# An antibody against a nucleotidyl transferase domain

A lone phenylalanine stands out at this site, the only aromatic residue on a surface rich in lysines and glutamates. It belongs to our target, a bacterial polymerase nucleotidyl transferase domain-containing protein.

Here is the target: MNKKVEIKQIAELIKEKLLINSIFLFGSYAYGNPDSDSDIDLCVVTNDEKRKLDIIREIRKLVMPFIKEPLDLLVYKVDEFNSRAAIKSTLEYKIKNEGILL

And here is the antibody Fv we start from: VH: EVKLLESGGGLVKPGGSLKLSCTASGIEYVVPDMSWVRQIPEKRLEWVASIETNGETQYPDSVAGRFTISRDNVRNILYLQMSSLRSEDTALYYCARGFFLNYWGQGTLVTVSS VL: DIVMTQAAFSNPVTLGTSASISCRSTKSLVYSNGNTFLYWYLQKPGQSPQLLIYQLSNRASGVPNRFSSSGSGTDFTLRISRVEAEDVGVYYCAQAVDEVRTFGGGTKLEIK

Co-folded model of the target and the binder:
């Protein structure tokens, strides 16, 4: 319950600083029973034209001060995410259909 | 730059209904969390409704079952439907954008009086 | 609900000196990872509230560094160094630990 609020605050920071289409929470915090070793799993879909590696670094710099858990961060451009999420066997399909939109 | 403008306030009798609107500009691609917060003149701030990016809503017990938050993401309009109004609902009603309540409008006054 | 308590008035301050505004909560605002879900807002005369501080000590965009905030799990202090005339207003603390937001009653900053 409190973890949900923490994760929403992280998402708010990302949305404020970057050109974001959507952010999904996935993994055990979204679908399962997280424990003390569980990653925070975020999927960021972006309209930003910067290289994905630069966006990843920027997000990590912005949010790592506010979390203790390891961050599993996926970053996609909008068209890339939509193409992969249309295919039922992909992780992106699961994220789009079962993830929590932040 | 984010700009929020509330409207729809006015004088209403106890037991009545009123629908507030908040128009938002500066929102592109991202559907923000939105909230309504009211202020009794020169006194407390009280949160009264939120709607999350995913559409989930939350209310405090003081208004649960009487107030409904909703929005039109195409037109960028946030609504607060108020029903069964009471004198203690008299307040200046602000809309606010973001989980941190990062940006606030100017407020619209609701007066509930017989 | 978590009750947030503030004194209604600060001691009046001279321009250019420092001021402190206190806030207390009925429950700890510290989450298990050490984050503290405390917020500060300023309402200047005739204006709507504006965000100053999020998560205990982080300044919102555009907030001068003369504003700082610190505290423990239930006791919090907003400090304003070198108070300026534009700092006059009512300061509210707030919490968002469990999706139910509550605000303190506000503390009015007065200039001598």
């Amino acid at each position: 319950m409190n973890k949900k609020v923490e994760i929403k605050q992280i998402a708010e920071l990302i949305k404020e600083k970057l050109l974001i289409n959507s952010i999904f929470l996935f993994g055990s915090y979204a679908y399962g029973n997280p424990d003390s070793d569980s990653d925070i799993d975020l999927c960021v879909v972006t309209n930003d034209e910067k290289r994905k590696l630069d966006i990843i670094r920027e997000i990590r710099k912005l949010v790592m001060p506010f979390i203790k858990e390891p961050l599993d961060l996926l970053v996609y451009k909008v068209d890339e995410f939509n193409s992969r999420a249309a295919i039922k066997s992909t992780l992106e399909y699961k994220i789009k259909n079962e993830g929590i939109l932040l | 730059e984010v700009k929020l403008l509330e409207s729809g306030g006015g004088l209403v009798k106890p037991g009545g209904s009123l629908k507030l609107s908040c128009t938002a500009s500066g929102i592109e691609y991202v559907v923000p969390d939105m909230s309504w917060v009211r202020q009794i003149p020169e006194k407390r701030l009280e949160w009264v409704a939120s709607i999350e990016t995913n559409g989930e809503t939350q209310y405090p017990d003081s208004v649960a079952g009487r107030f409904t938050i909703s929005r039109d993401n195409v037109r960028n309009i946030l609504y607060l439907q108020m029903s069964s109004l009471r004198s203690e609902d008299t307040a200046l009603y602000y809309c606010a954008r973001g989980f941190f309540l990062n940006y606030w409008g100017q407020g619209t006054l609701v007066t509930v009086s017989s | 609900d978590i009750v947030m308590t503030q004194a209604a008035f600060s001691n009046p301050v001279t321009l250019g000196t420092s001021a402190s505004i206190s806030c207390r909560s009925t429950k700890s605002l510290v989450y298990s990872n050490g984050n503290t879900f405390l917020y500060w807002y300023l309402q200047k005369p005739g204006q709507s509230p504006q965000l100053l501080i999020y998560q205990l000590s982080n300044r919102a965009s555009g907030v001068p560094n003369r504003f700082s905030s610190s505290g423990s799990g239930t006791d919090f202090t907003l400090r304003i160094s070198r108070v300026e005339a534009e700092d006059v207003g009512v300061y509210y603390c707030a919490q968002a630990v469990d999706e139910v937001r509550t605000f303190g009653g506000g503390t009015k900053l007065e200039i001598k």

Every structure and every rise or fall in binding is computed, and none has been checked by experiment. Antibody residues carry the label VH or VL and are numbered sequentially along each chain; residues without that label are the target's.

Our phenylalanine is F66, and VL gathers around it. Nearby runs the target's N-terminal helix, presenting E6 to CDR-L1, K8 to two acidic VH residues, and Q9, E12, L13 and E16 to CDR-H3. We compare each mutant with the parent sequence, meaning the best design up to that point.

## Around F66 and the start of the helix

We begin with VH V31T + VL N58Y. The valine only grazes K15, while the asparagine rests against F66. The pair is computed to be favorable, and both mutations enter the parent sequence. The threonine still just brushes K15, and the tyrosine takes over the packing on F66. Elsewhere, VL N33 trades its hydrogen bond with E6 for one with E69, VL N35 picks up E6, and VL E99 meets K4. An aromatic ring plausibly suits F66 better than a small amide, but we cannot credit either mutation alone.

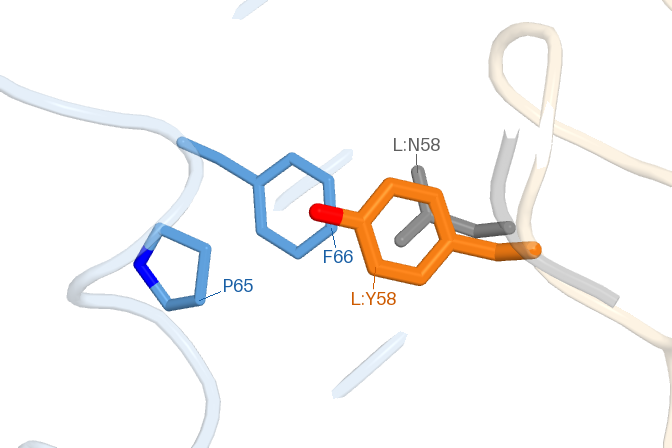
VL N58Y beside target P65 and F66, with the old side chain in gray, the new one in orange and target residues in blue. The close-ups each come from a single predicted structure, whose polar contacts are dashed; some don't hold up in repeat predictions, and the text doesn't count them.

Now take VL Y31S, which replaces a tyrosine lying against E6. Predicted binding is stronger, so we keep the serine. Its hydroxyl forms a hydrogen bond with E6, and nearby VL N33 gains one with K3. A short donor probably serves this carboxylate better than a bulky ring does.

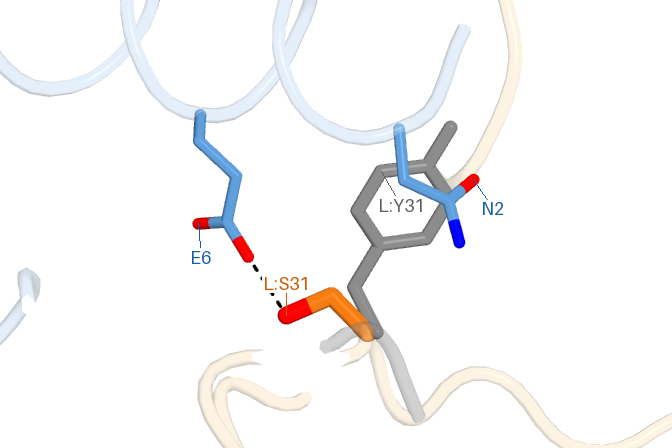
VL Y31S with target N2 and E6.

In VH E52Q + VL N35L, both chains change. The glutamate makes salt bridges with K4 and K8; the asparagine hydrogen-bonds to E6 and the F66 backbone, and also leans on F66. By the model, this mutant is far less likely to bind, and we set it aside. The glutamine finds no lasting contact, while the leucine touches Q9, I10 and F66 without hydrogen bonding. Either set of lost polar interactions could account for the drop.

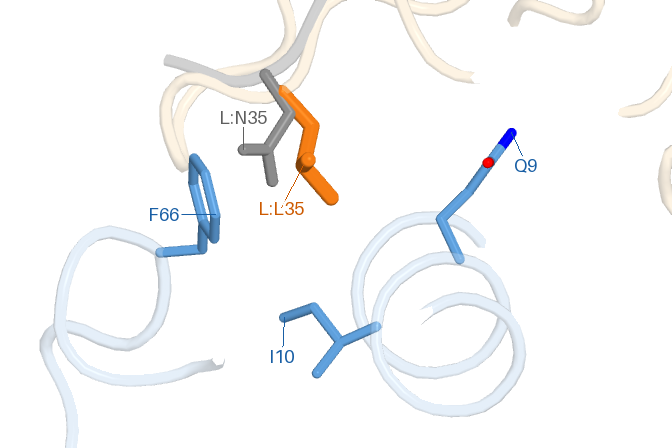
VL N35L near target Q9, I10 and F66, with the old binder laid onto the new pose.

What about VL N35Y alone, replacing that same asparagine between E6 and F66? Predicted binding is much weaker, and the asparagine stays. The tyrosine lies against P65 and F66 and hydrogen-bonds to the backbone of both, but it lacks the bond to E6, and VL N33 loses its hold on K3 and E6. The likely lesson is that a compact amide links the two parts of the target in a way a large ring cannot.

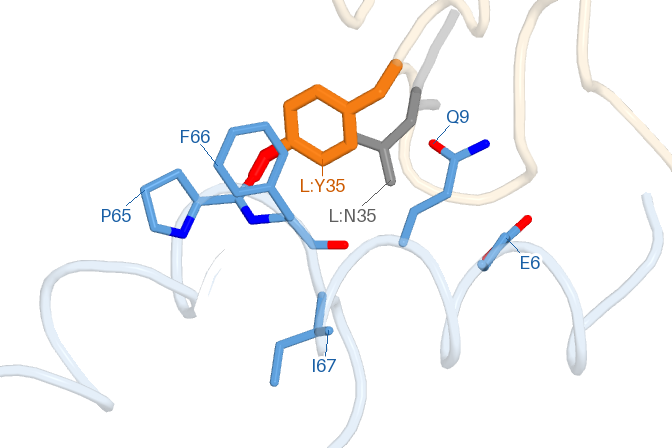
VL N35Y among target E6, Q9, P65, F66 and I67.

## The lysines and the surface around them

Next comes VH G98A + VL S32N. The glycine scarcely reaches E12, and the serine's backbone hydrogen-bonds to K68. This combination is computed to be unfavorable and is not kept. The alanine does press against E12, yet VH F99 and VH N102 lose their hydrogen bonds to that residue, and VH Y103 loses its bond to E16. The asparagine merely skims M1, E6 and K68. Perhaps the added methyl group displaces CDR-H3, though the VL mutation may contribute too.

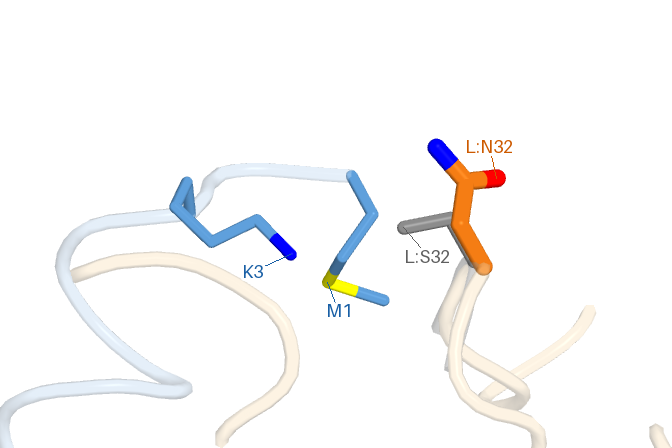
VL S32N with target M1 and K3.

With VH E52P, we change only the glutamate that pairs with K4 and K8. The model makes binding far less likely, so the parent sequence stands. Proline hardly contacts K8, and both salt bridges disappear. It may also distort the loop, but the earlier glutamine gives up the same bridges, which suggests that the negative charge matters.

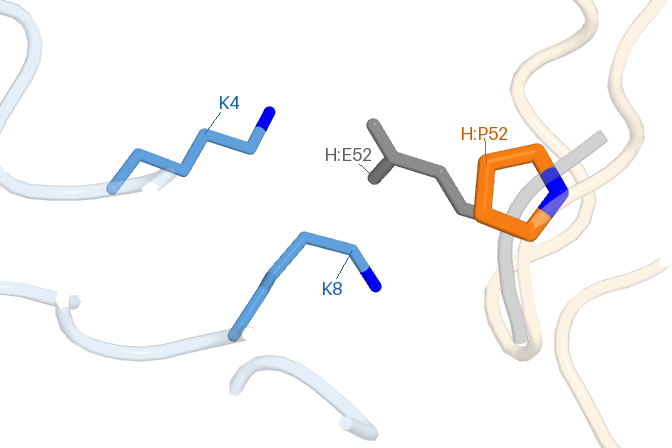
VH E52P facing target K4 and K8.

VL S32Y puts a ring in place of the serine whose backbone bonds to K68. Predicted binding is essentially unchanged, and we stay with serine. The tyrosine spreads over K3, E6 and E69 and hydrogen-bonds to E69. Meanwhile, VL N33 lets go of K3 and VH E52 loses its bridge to K8, so gains and losses may cancel.

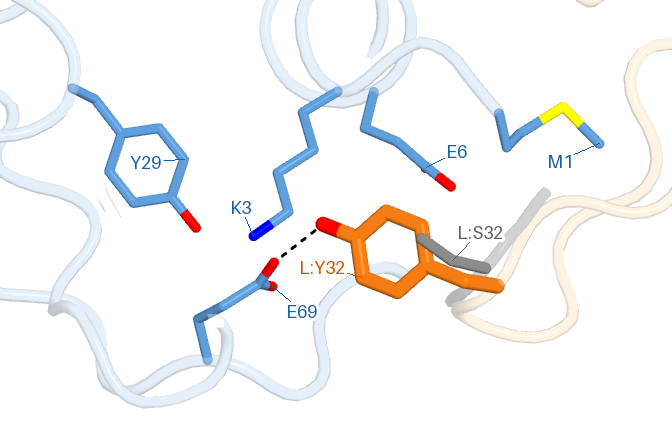
VL S32Y with target M1, K3, E6, Y29 and E69.

Over in CDR-H2, VH N54Y replaces an asparagine that sits against L101, near the target's C-terminus. Here predicted binding is weaker, and the mutation is dropped. The tyrosine contacts I100 instead, and farther away VH R97 loses its salt bridge with E16. The larger ring may nudge VH out of position, although the local contacts offer no clear explanation.

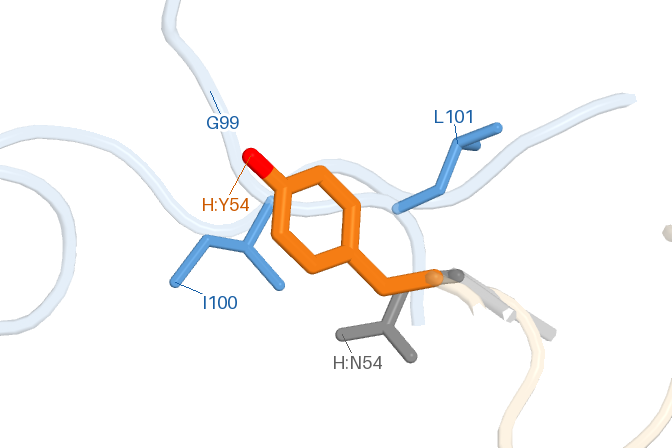
VH N54Y beside target G99, I100 and L101.

## Along the helix, from E6 to E16

Consider VH R97K + VL S31D. The arginine forms a salt bridge with E16, and the serine donates its hydrogen bond to E6. The result is computed to be strongly unfavorable, so neither mutation goes forward. Lysine preserves the bridge, although CDR-H3 loses hydrogen bonds to E12 and E16. Aspartate brings a negative charge right up to E6. Repulsion is a natural suspect, but this mutant does not isolate it.

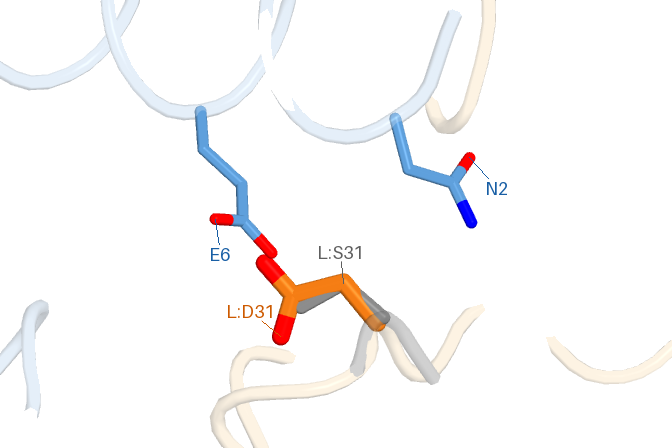
VL S31D with target N2 and E6.

VH Y103M + VL Y54L exchanges two tyrosines: the first hydrogen-bonds to E16, and the second, a framework residue, lies against L13. Binding becomes less likely, by the model, and we retain both tyrosines. The methionine has no stable contact with the target, and the leucine only just reaches L13. Both replacements are hydrophobic, but one apparently lacks the needed hydroxyl and the other the reach. Their shares of the cost are unknown.

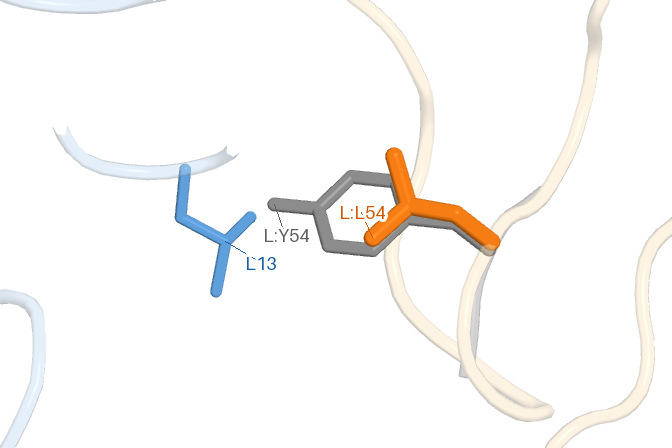
VL Y54L next to target L13.

Back in CDR-L1, we have VL N35K + VL F37S. The asparagine links E6 with F66, and the phenylalanine covers V5, E6 and Q9. Predicted binding is far weaker, leaving the parent sequence as it is. The antibody shifts on the target: the lysine ends up against L19 and paired with D48, the serine makes no steady contact, and VH E52 loses both salt bridges. Together, the two original residues probably help set the binding orientation.

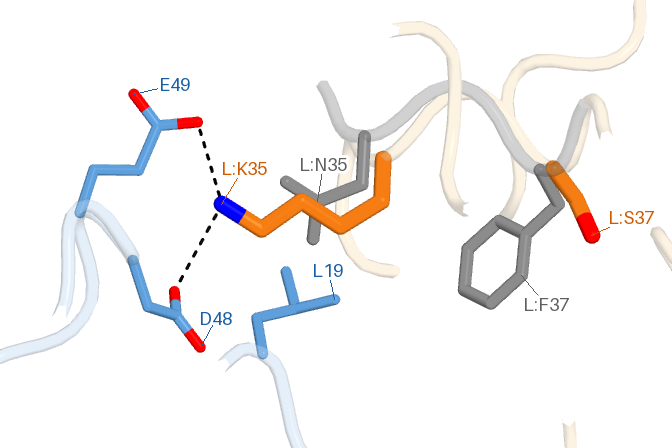
VL N35K + VL F37S with target L19, D48 and E49, the old binder laid onto the new pose.

In VH D33Q + VH F100N, the outgoing aspartate pairs with K8, and the outgoing phenylalanine lies across Q9, E12 and L13. These mutations are computed to be unfavorable, and we leave them behind. The glutamine keeps only a glancing contact with K8, and the asparagine offers a hydrogen bond to Q9 in place of broad packing. VL E99 gains a bridge to K8, but the new contacts seemingly cannot repay the combined loss of a charge and a ring.

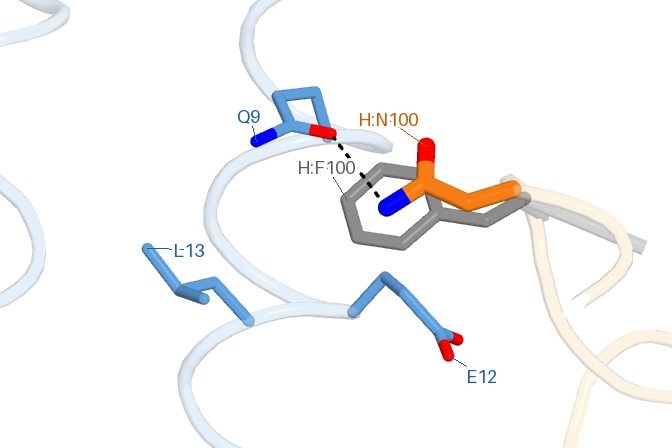
VH F100N against target Q9, E12 and L13.

VL S31H changes just the serine that bonds to E6. By the model, the mutant is much less likely to bind, so serine remains. Histidine bonds to the backbone of N2 instead, and VL N33 loses contacts with K3 and K68. Taken with tyrosine and aspartate, this suggests a position suited to a small, neutral donor for E6.

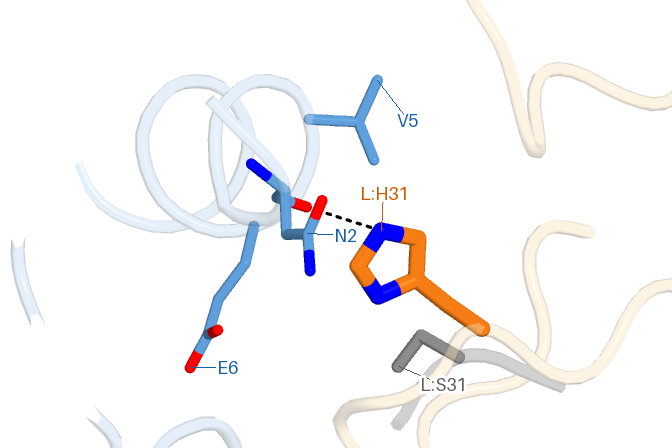
VL S31H near target N2, V5 and E6.

## The rim of the interface

Now we look at VH T53P + VL A60F. The threonine hydrogen-bonds to K15 and rests on L101 and L102; the alanine has no regular partner on the target. Predicted binding is stronger, and both mutations join the parent sequence. Proline gives up the hydrogen bond but stays on both leucines, while the phenylalanine reaches out to pack against E16. Proline may steady its loop, and the ring may add useful contact area, but we cannot separate the two. The gain comes even though VH D33 now sits close to the like charge of E12.

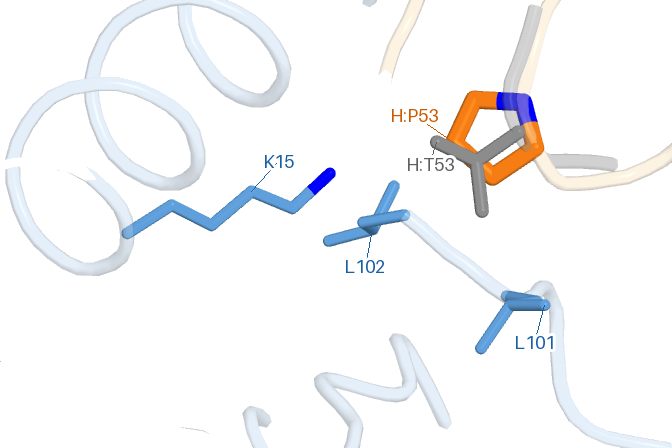
VH T53P with target K15, L101 and L102.

On this new parent sequence we meet VL S32Y again, with the serine now hydrogen-bonded to K3. The mutation is computed to be roughly neutral and is not adopted. This time the tyrosine settles on M1, while VL N33 gains contact with I67 and loses its bond to K3. In both backgrounds, the ring appears simply to swap one set of contacts for another.

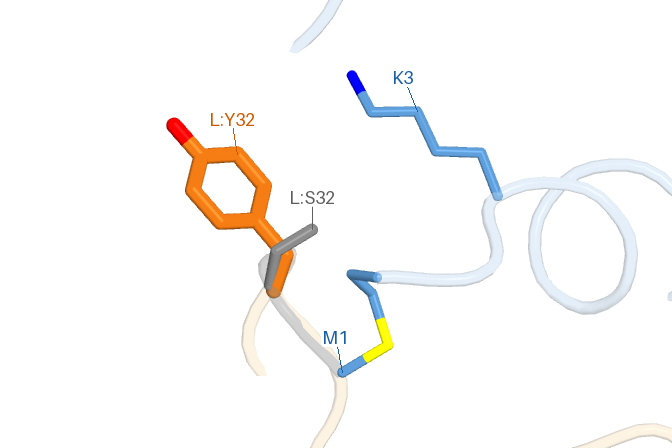
VL S32Y beside target M1 and K3.

## The interface as a whole

The best design carries VH V31T + VH T53P + VL Y31S + VL N58Y + VL A60F, and its predicted binding is far stronger than that of the starting antibody.

Here is its sequence: VH: EVKLLESGGGLVKPGGSLKLSCTASGIEYVTPDMSWVRQIPEKRLEWVASIEPNGETQYPDSVAGRFTISRDNVRNILYLQMSSLRSEDTALYYCARGFFLNYWGQGTLVTVSS VL: DIVMTQAAFSNPVTLGTSASISCRSTKSLVSSNGNTFLYWYLQKPGQSPQLLIYQLSYRFSGVPNRFSSSGSGTDFTLRISRVEAEDVGVYYCAQAVDEVRTFGGGTKLEIK

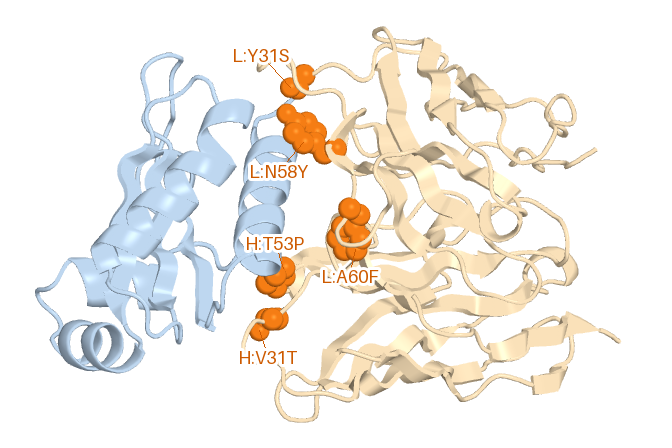
The whole final complex, with the target in pale blue, the binder in pale orange and side chains that differ from the start as orange spheres.

So what does this target want? The predictions favor compact, neutral hydrogen-bonding residues around E6, namely serine at VL 31 and asparagine at VL 35, and a glutamate at VH 52 to pair with K4 and K8. Single mutations support each of these choices.

With less certainty, since the evidence comes from paired mutations, they favor aromatic rings along the helix at VH 100, VL 37, VL 54 and VL 60, and another on F66 at VL 58. The same caution applies to aspartate at VH 33 for K8, tyrosine at VH 103 for E16, and proline at VH 53 on the C-terminal leucines.

The predictions argue against bulk at VL 31, VL 35 or VH 54, and probably against a negative charge beside E6. A larger side chain at VL 32 brings no computed benefit. Before you add a contact here, ask which hydrogen bonds and salt bridges it might displace.